# Side-chain swaps in a minibinder for a universal stress protein

The target is a nucleotide-binding universal stress protein of the UspA family, from Carboxydocella.

Target sequence: MKKILVAVDGSRHSDKALKAVKDLLRLNDSLAITVLYVIDIPNNVLAHQAGEISPAVFEEQARINAETVLARARDFFRIDGFEVQTLSKYGHPATVICKVAEYEGYDMIVVGSRGLGAVKGLFMGSISSKVAHLAPCPVLIVK

Starting binder sequence: QTLQELLEDVESEDDAMELLNDLKKKYSSGEHFSKAELYNALYQLVKFKNQVQEHPEIVKKTKEVIKVVNKRLAQ

Folding the sequences together gives this model.
């Protein structure tokens, strides 16, 4: 049986990754799917609490966003009769995705091409590129 | 369209500045926002600021919007 880890952040690019995984399930419904959301609390949020956002408020909003995104992902699969596991973890997205895949023995990682902090392709490096470089298993990057 | 989706659609400095100016006007208006909406906006704006750190003008404008959202939260 294949264990597949799909990483999401609620972006349209990560939604395309979910759609691709659902298509794989339609071909082979014995696949074990885990949807992972990585909660990233930047060090400068932890250090710069006055005048912008407290770390506690930032973390609470991050947890709310994670639960919202993961609930929508479960609903997306359930409407076609599929059950998936969901997981949230704290840390840097590329690092956490690759560590979860390694330590929990996933056979494939699925990510969107621009999601997970890559939504501003002009302004930042791609998390999908970092995952592809660090991954312990095959990576499917969905466009 | 959610705030996250609006920020994700930014592809240039001009797009960012236009969106941020519109958001500043929105949160400065008499429009009603729940605390939940304002906390989410604050969260999304701080995330965006961290993603665009190499662009000082965008960072500066984002901080201006964050200040307006915080003023609304203090009301």
């Amino acid at each position: 049986m294949k264990k597949i880890l799909v990483a999401v952040d609620g972006s349209r690019h990560s939604d395309k990754a979910l759609k691709a995984v659902k298509d794989l399930l339609r071909l082979n419904d014995s696949l074990a799917i885990t949807v992972l959301y990585v909660i990233d609390i930047p060090n400068n949020v932890l250090a710069h609490q006055a005048g912008e956002i407290s770390p506690a408020v930032f973390e609470e909003q991050a947890r709310i966003n994670a639960e919202t995104v993961l609930a929508r992902a479960r609903d997306f699969f359930r409407i076609d009769g599929f059950e998936v596991q969901t997981l949230s973890k704290y840390g840097h997205p590329a690092t956490v995705i690759c560590k979860v895949a390694e330590y929990e023995g996933y056979d494939m990682i699925v990510v969107g091409s621009r999601g997970l902090g890559a939504v501003k392709g002009l302004f930042m490096g791609s998390i999908s590129s970092k995952v592809a470089h660090l991954a312990p298993c095959p990576v499917l990057i969905v466009k | 369209q959610t705030l996250q989706e609006l920020l994700e659609d930014v592809e240039s400095e001009d797009d960012a500045m236009e969106l941020l100016n519109d958001l500043k006007k929105k949160y400065s208006s008499g429009e009603h926002f729940s605390k939940a909406e304002l906390y989410n906006a604050l969260y999304q704006l701080v995330k965006f600021k961290n993603q665009v750190q190499e662009h000082p003008e965008i960072v500066k404008k984002t901080k201006e919007v964050i200040k307006v959202v915080n003023k609304r939260l203090a009301q």

All structures and binding outcomes here are computed predictions, with no experimental measurement behind them.

## 1. p.His55Asn

Binder His55 sits in a loop and has no steady contact with the target. Consider p.His55Asn, which tends to improve predicted binding. This variant becomes the parent, the best design so far, on which further swaps are made.

Asn55 only grazes target Leu122, and a backbone hydrogen bond between binder Asn40 and target Gln61 disappears. These contacts do not explain the gain. Asparagine often suits turns, so it may help shape the loop.

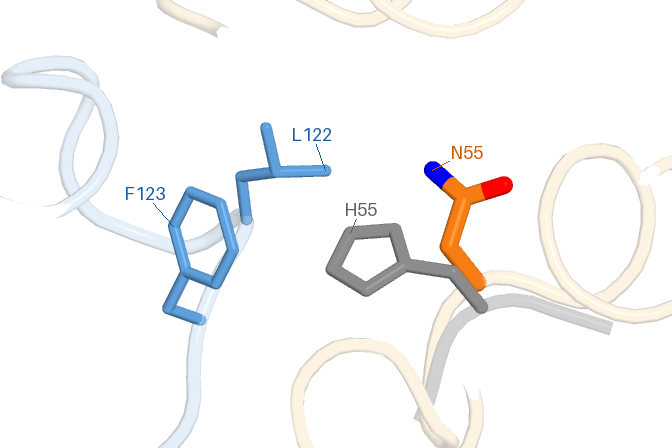
The p.His55Asn swap beside target Leu122 and Phe123, with the old side chain gray, the new one orange and target residues blue. Each close-up shows one of several predicted models, with close polar atoms joined by dashes; only those that persist from model to model count as bonds in the text.

## 2. p.Glu11His + p.Ile66Glu

Binder Glu11, in a loop, brushes target Gly117, Ala118, Val119 and Leu122. Binder Ile66, in helix 4, packs against target Glu52. Together the swaps seem to hurt predicted binding badly, and the parent stays.

His11 grazes target Lys120. Glu66 still lies against target Glu52, while binder Lys49 stops packing there. Placing one acid beside another is a plausible cause, although the two swaps cannot be separated.

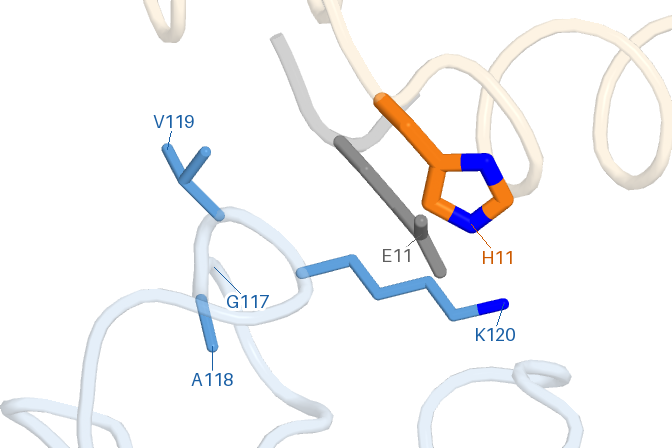
The p.Glu11His swap near target Gly117, Ala118, Val119 and Lys120.

## 3. p.Gln44Trp + p.Val52Thr

In binder helix 3, Gln44 has no steady target contact, while Val52 rests on target Leu122 and Phe123. With p.Gln44Trp + p.Val52Thr, the modelled interaction is reinforced. Both swaps are carried into the new parent.

Trp44 reaches target Asn65, and Thr52, similar in shape to valine, keeps both hydrophobic partners. Binder Glu8 gains a salt bridge to target Arg12, and binder Ile58 now packs on target Leu122. The broader interface may account for the gain, but neither swap can be credited alone.

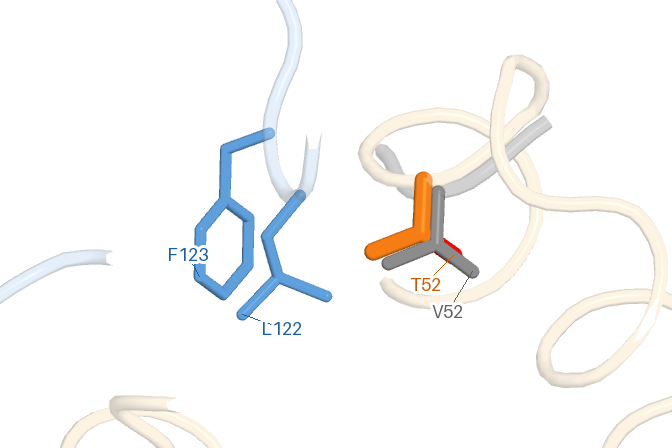
The p.Val52Thr swap beside target Leu122 and Phe123.

## 4. p.Glu5Asp + p.Gln51Ala

Binder Glu5, in helix 1, has no steady partner. Binder Gln51, in helix 3, packs on target Phe123 and shares a backbone hydrogen bond with target Met124. Built from the parent, the double variant is the weaker predicted binder and is set aside.

Asp5 just reaches target Arg12, and Ala51 hardly meets Phe123. New packing appears at target Gly115 and Leu116, but binder Thr52 leaves target Leu122, binder Gln53 leaves Met124, and the Glu8 salt bridge goes. Alanine may be too short to support this patch, though Asp5 could also contribute.

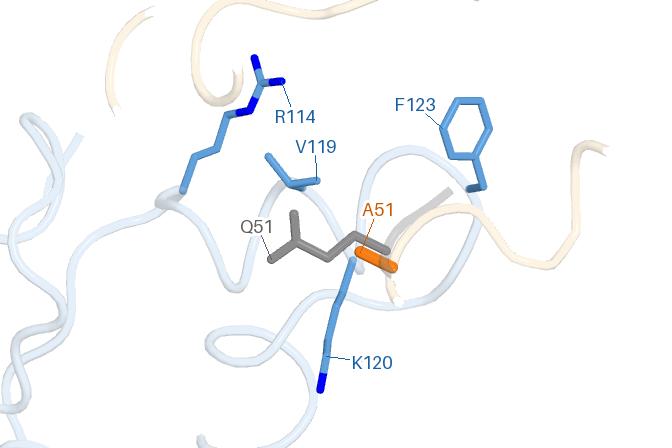
The p.Gln51Ala swap with target Arg114, Val119, Lys120 and Phe123.

## 5. p.Gln53Asp

Binder Gln53 follows helix 3 in a loop and leans on target Met124. Consider p.Gln53Asp, which tends to worsen predicted binding, leaving the parent in place.

Asp53 finds no steady partner, and the binder shifts. It gains packing on target Leu116 but loses contacts along target Leu122, Phe123 and Met124. A short, charged side chain is probably a poor neighbor for this greasy loop.

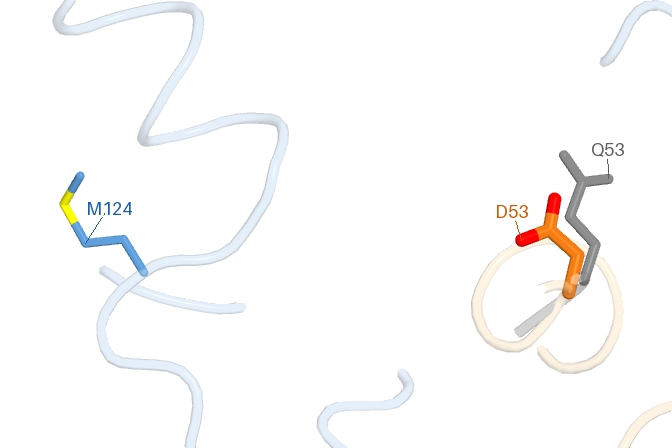
The p.Gln53Asp swap near target Met124.

## 6. p.Lys49Tyr

Binder Lys49, in helix 3, both packs against target Glu52 and forms a salt bridge with it. The p.Lys49Tyr swap seems to hurt computed binding severely and is not kept.

Tyr49 packs on target Leu46 instead, and the pose changes. Some new contacts form, but binder Tyr39, Val46 and Lys47 lose their packing on target Gln61, Ile53 and Phe58, respectively. The charge pair, which tyrosine cannot supply, likely helps hold helix 3 in register.

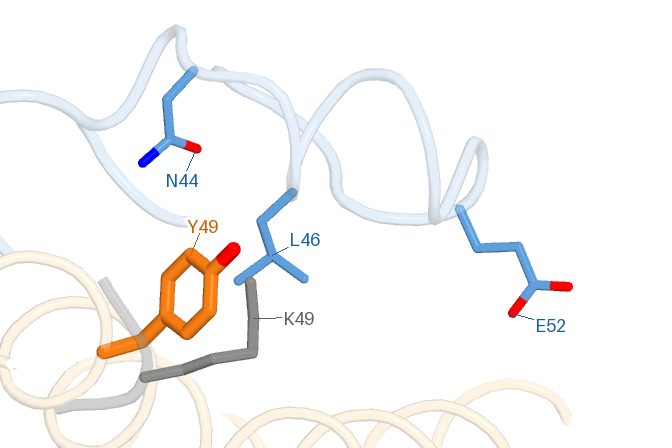
The p.Lys49Tyr swap with target Asn44, Leu46 and Glu52.

## 7. p.Asn55Tyr

The parent's loop residue Asn55 lightly touches target Leu122. Due to p.Asn55Tyr, the predicted interaction is undermined, so asparagine stays.

Tyr55 packs on target Gly121 and Leu122 and hydrogen bonds to their backbone. However, binder Gln51 and Gln53 both lose hold of target Met124. The ring may gain its contacts at the expense of the loop's fit: a residue can touch more while the whole design fares worse.

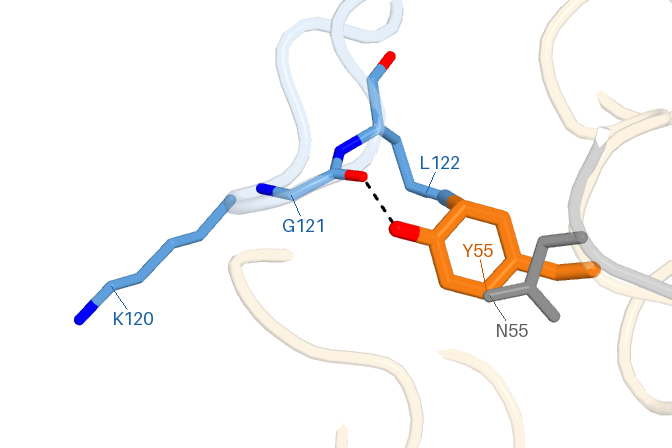
The p.Asn55Tyr swap beside target Lys120, Gly121 and Leu122.

## 8. p.Tyr39Lys

Binder Tyr39, in helix 3, lies against target Val57 and Gln61. The p.Tyr39Lys variant is predicted to be neither clearly stronger nor weaker than the parent, which is retained.

Lys39 keeps both partners and adds a salt bridge to target Glu60. Meanwhile, binder Phe48 loses target Phe123, and binder Gln51 and Gln53 lose target Met124. Gains and losses may cancel, and the long lysine chain appears able to stand in for the ring.

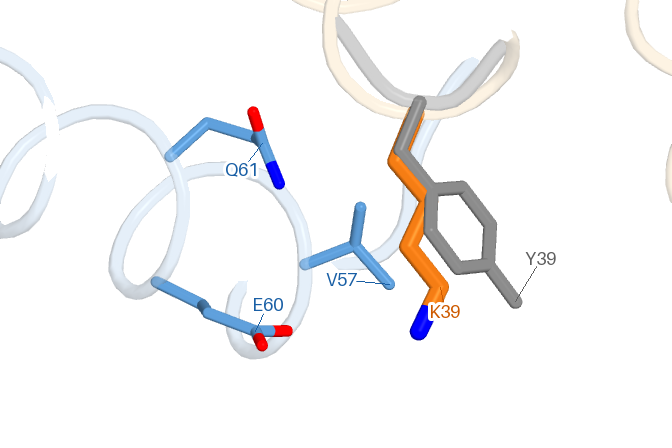
The p.Tyr39Lys swap with target Val57, Glu60 and Gln61.

## 9. p.Glu8Tyr + p.Lys47Arg

Binder Glu8, in helix 1, packs on target Ser11 and Arg12, engaging Arg12 through a salt bridge and a hydrogen bond to its backbone. Binder Lys47, in helix 3, rests on target Phe58. Consider this pair of swaps, which tends to worsen predicted binding greatly. The parent stands.

Arg47 keeps Phe58, but Tyr8 moves to target Leu116 and Gly117. The binder shifts, losing hydrogen bonds to target Asn44 and Met124. Removing the acid from Arg12 is the more obvious suspect, though this variant does not isolate it.

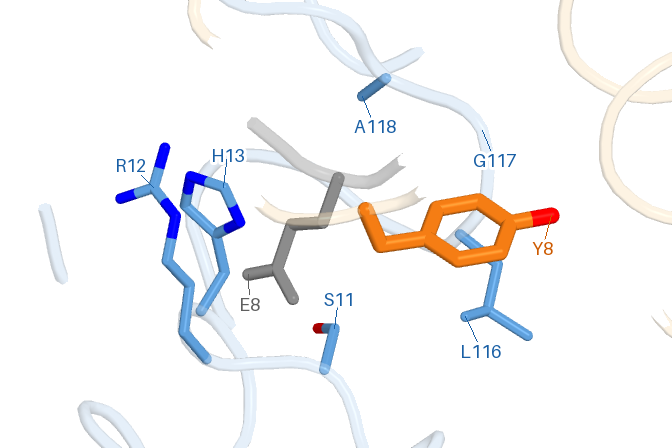
The p.Glu8Tyr swap with target Ser11, Arg12, His13, Leu116, Gly117 and Ala118.

## 10. p.Asp15Glu

Binder Asp15, in helix 2, makes no steady target contact. The p.Asp15Glu swap seems not to matter for predicted binding, and the parent is unchanged.

Glu15 likewise has no partner, as might be expected for a swap that preserves charge away from the interface. Binder Glu8 loses its salt bridge to target Arg12, suggesting that this bond alone is not decisive.

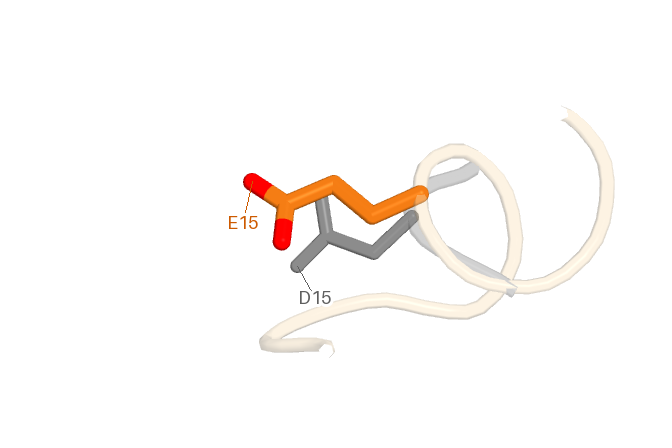
The p.Asp15Glu swap, with no target residue close enough to be drawn.

## 11. p.Glu8Phe

Binder Glu8, with its packing on target Ser11 and Arg12 and its polar bonds to Arg12, is now swapped alone. With p.Glu8Phe, the modelled interaction is undermined, and glutamate is retained.

Phe8 turns to target Phe123, and binder Gln53 loses target Met124. Both aromatics tried here abandon Ser11 and Arg12. Glutamate's value probably lies in its combined packing, hydrogen bonding and charge.

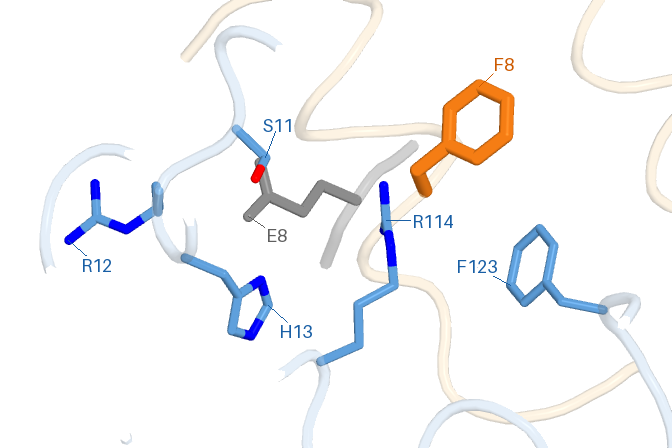
The p.Glu8Phe swap with target Ser11, Arg12, His13, Arg114 and Phe123.

## 12. p.Asn40Ala

Binder Asn40, in helix 3, only skims target Gln61. The p.Asn40Ala variant is predicted to bind about as well as the parent and does not replace it.

Ala40 skims Gln61 too, so the amide apparently adds little. Binder Gln53 loses its packing on target Met124 without evident cost, so that loss alone is unlikely to explain the earlier declines.

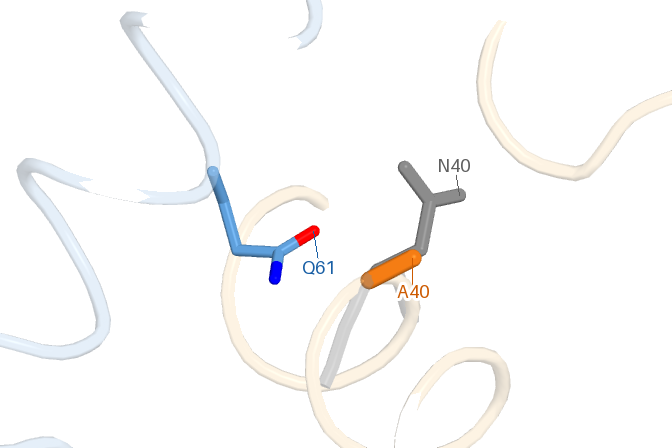
The p.Asn40Ala swap near target Gln61.

## 13. p.Tyr43Phe + p.Lys47Tyr

In binder helix 3, Tyr43 packs on target Phe58, Gln61 and Ala62, and Lys47 also covers Phe58. Consider p.Tyr43Phe + p.Lys47Tyr, which tends to worsen computed binding sharply. Neither swap is carried forward.

Phe43 keeps the same partners, whereas Tyr47 scarcely reaches Phe58. A rigid ring may fit less well than flexible lysine, or the hydroxyl of Tyr43 may matter. The modest contact change does not explain so large a drop.

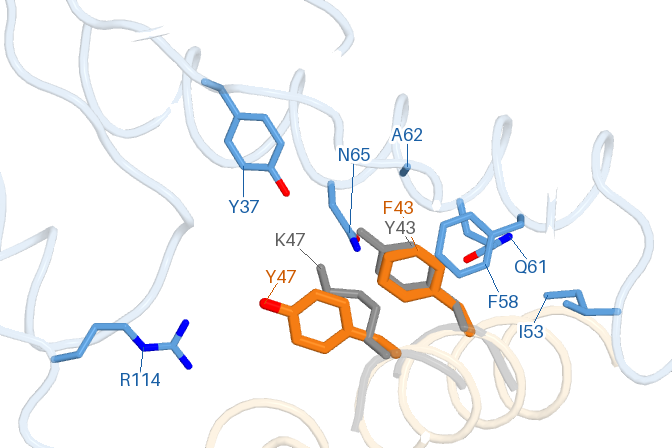
The swaps p.Tyr43Phe + p.Lys47Tyr with target Tyr37, Ile53, Phe58, Gln61, Ala62, Asn65 and Arg114.

## 14. p.Asp9Tyr + p.Ala36Leu

Binder Asp9, in helix 1, forms a salt bridge with target Arg12. Binder Ala36, in helix 3, has no steady target contact. The pair seems to hurt predicted binding heavily, and the parent stays.

The variant cannot be placed reliably on the target, so its contacts are unknown. Losing the charge pair could be responsible, as could crowding within the binder by the larger leucine.

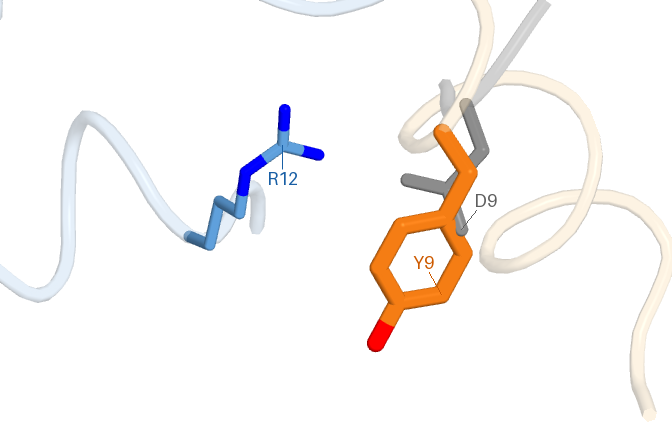
The p.Asp9Tyr swap near target Arg12.

## 15. p.Asn55Gly

Binder Asn55 makes only its glancing loop contact with target Leu122. Due to p.Asn55Gly, the predicted interaction is deeply undermined, and the swap is dropped.

Gly55 has no steady partner and the pose shifts, separating binder Lys47, Gln51 and Thr52 from target Phe58, Met124 and Leu122, respectively. Asparagine outperforms histidine, tyrosine and glycine here, perhaps because it steadies the loop without the bulk of a ring or the freedom of glycine.

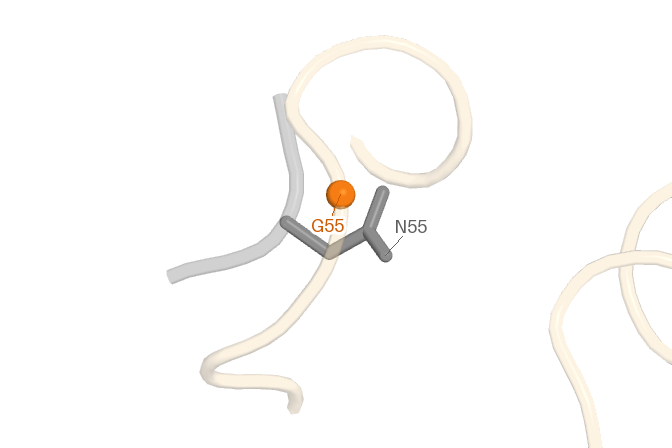
The p.Asn55Gly swap, with the old binder laid onto the new pose and no target residue close enough to be drawn.

## 16. p.Ile66Asn

Binder Ile66 packs from helix 4 against target Glu52. Built from the parent, the p.Ile66Asn variant is by far the weaker predicted binder and is set aside.

No trustworthy bound arrangement emerges. Both polar replacements at this position occur in much poorer variants, and asparagine is uncharged, so repulsion cannot be the whole story. The hydrophobic bulk of isoleucine may support the interface or the binder's own fold.

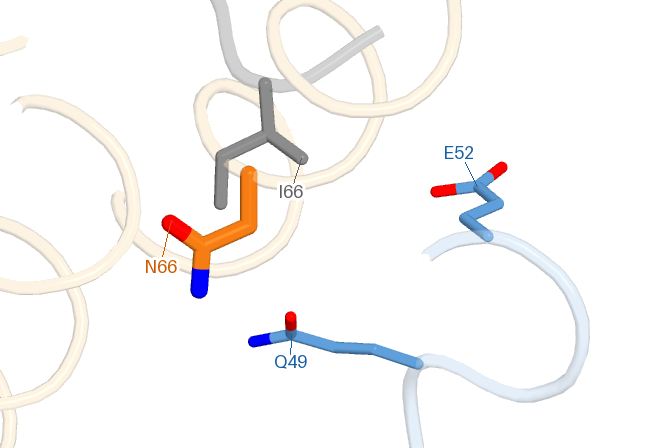
The p.Ile66Asn swap near target Gln49 and Glu52.

## What the predictions favor

The best design is variant 3, carrying p.Gln44Trp + p.Val52Thr + p.His55Asn. It is predicted to bind better than the starting design, and its interface is modelled with confidence.

Final binder sequence: QTLQELLEDVESEDDAMELLNDLKKKYSSGEHFSKAELYNALYWLVKFKNQTQENPEIVKKTKEVIKVVNKRLAQ

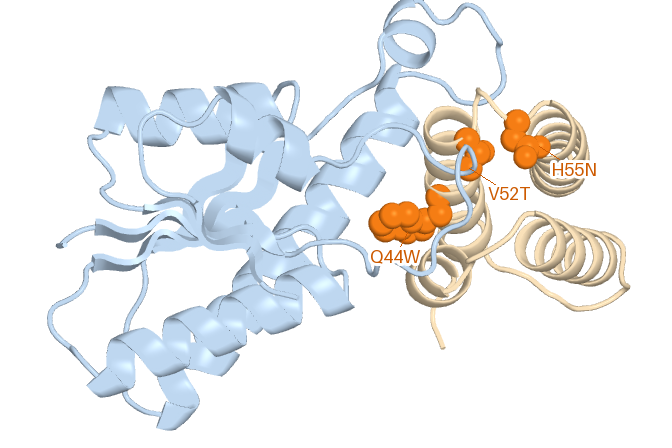
The final complex, with the target pale blue, the binder pale orange and side chains that differ from the start shown as orange spheres.

Binder helix 3 carries most of the modelled interface. Its Leu42, Tyr43, Val46 and Lys47 supply nonpolar surface to target Ile53 and Phe58, while Asn50 hydrogen bonds to target Asn44. Binder Phe48, Gln51, Thr52, Gln53 and Ile58 cover the hydrophobic target loop from Leu122 to Met124. The predictions favor preserving this packing, with Trp44 and Thr52 as a pair and a compact asparagine at binder position 55.

They also favor matched charges: acids at binder positions 8 and 9 for target Arg12, and lysine at 49 for target Glu52, with hydrophobic Ile66 alongside. Binder positions 15, 39 and 40 tolerate the swaps tried.

The predictions argue against aromatics at binder positions 8, 49 and 55, glycine at 55, aspartate at 53 and polar residues at 66. Changes at 9, 43, 47 and 51 also call for caution, although each was tested only alongside another swap.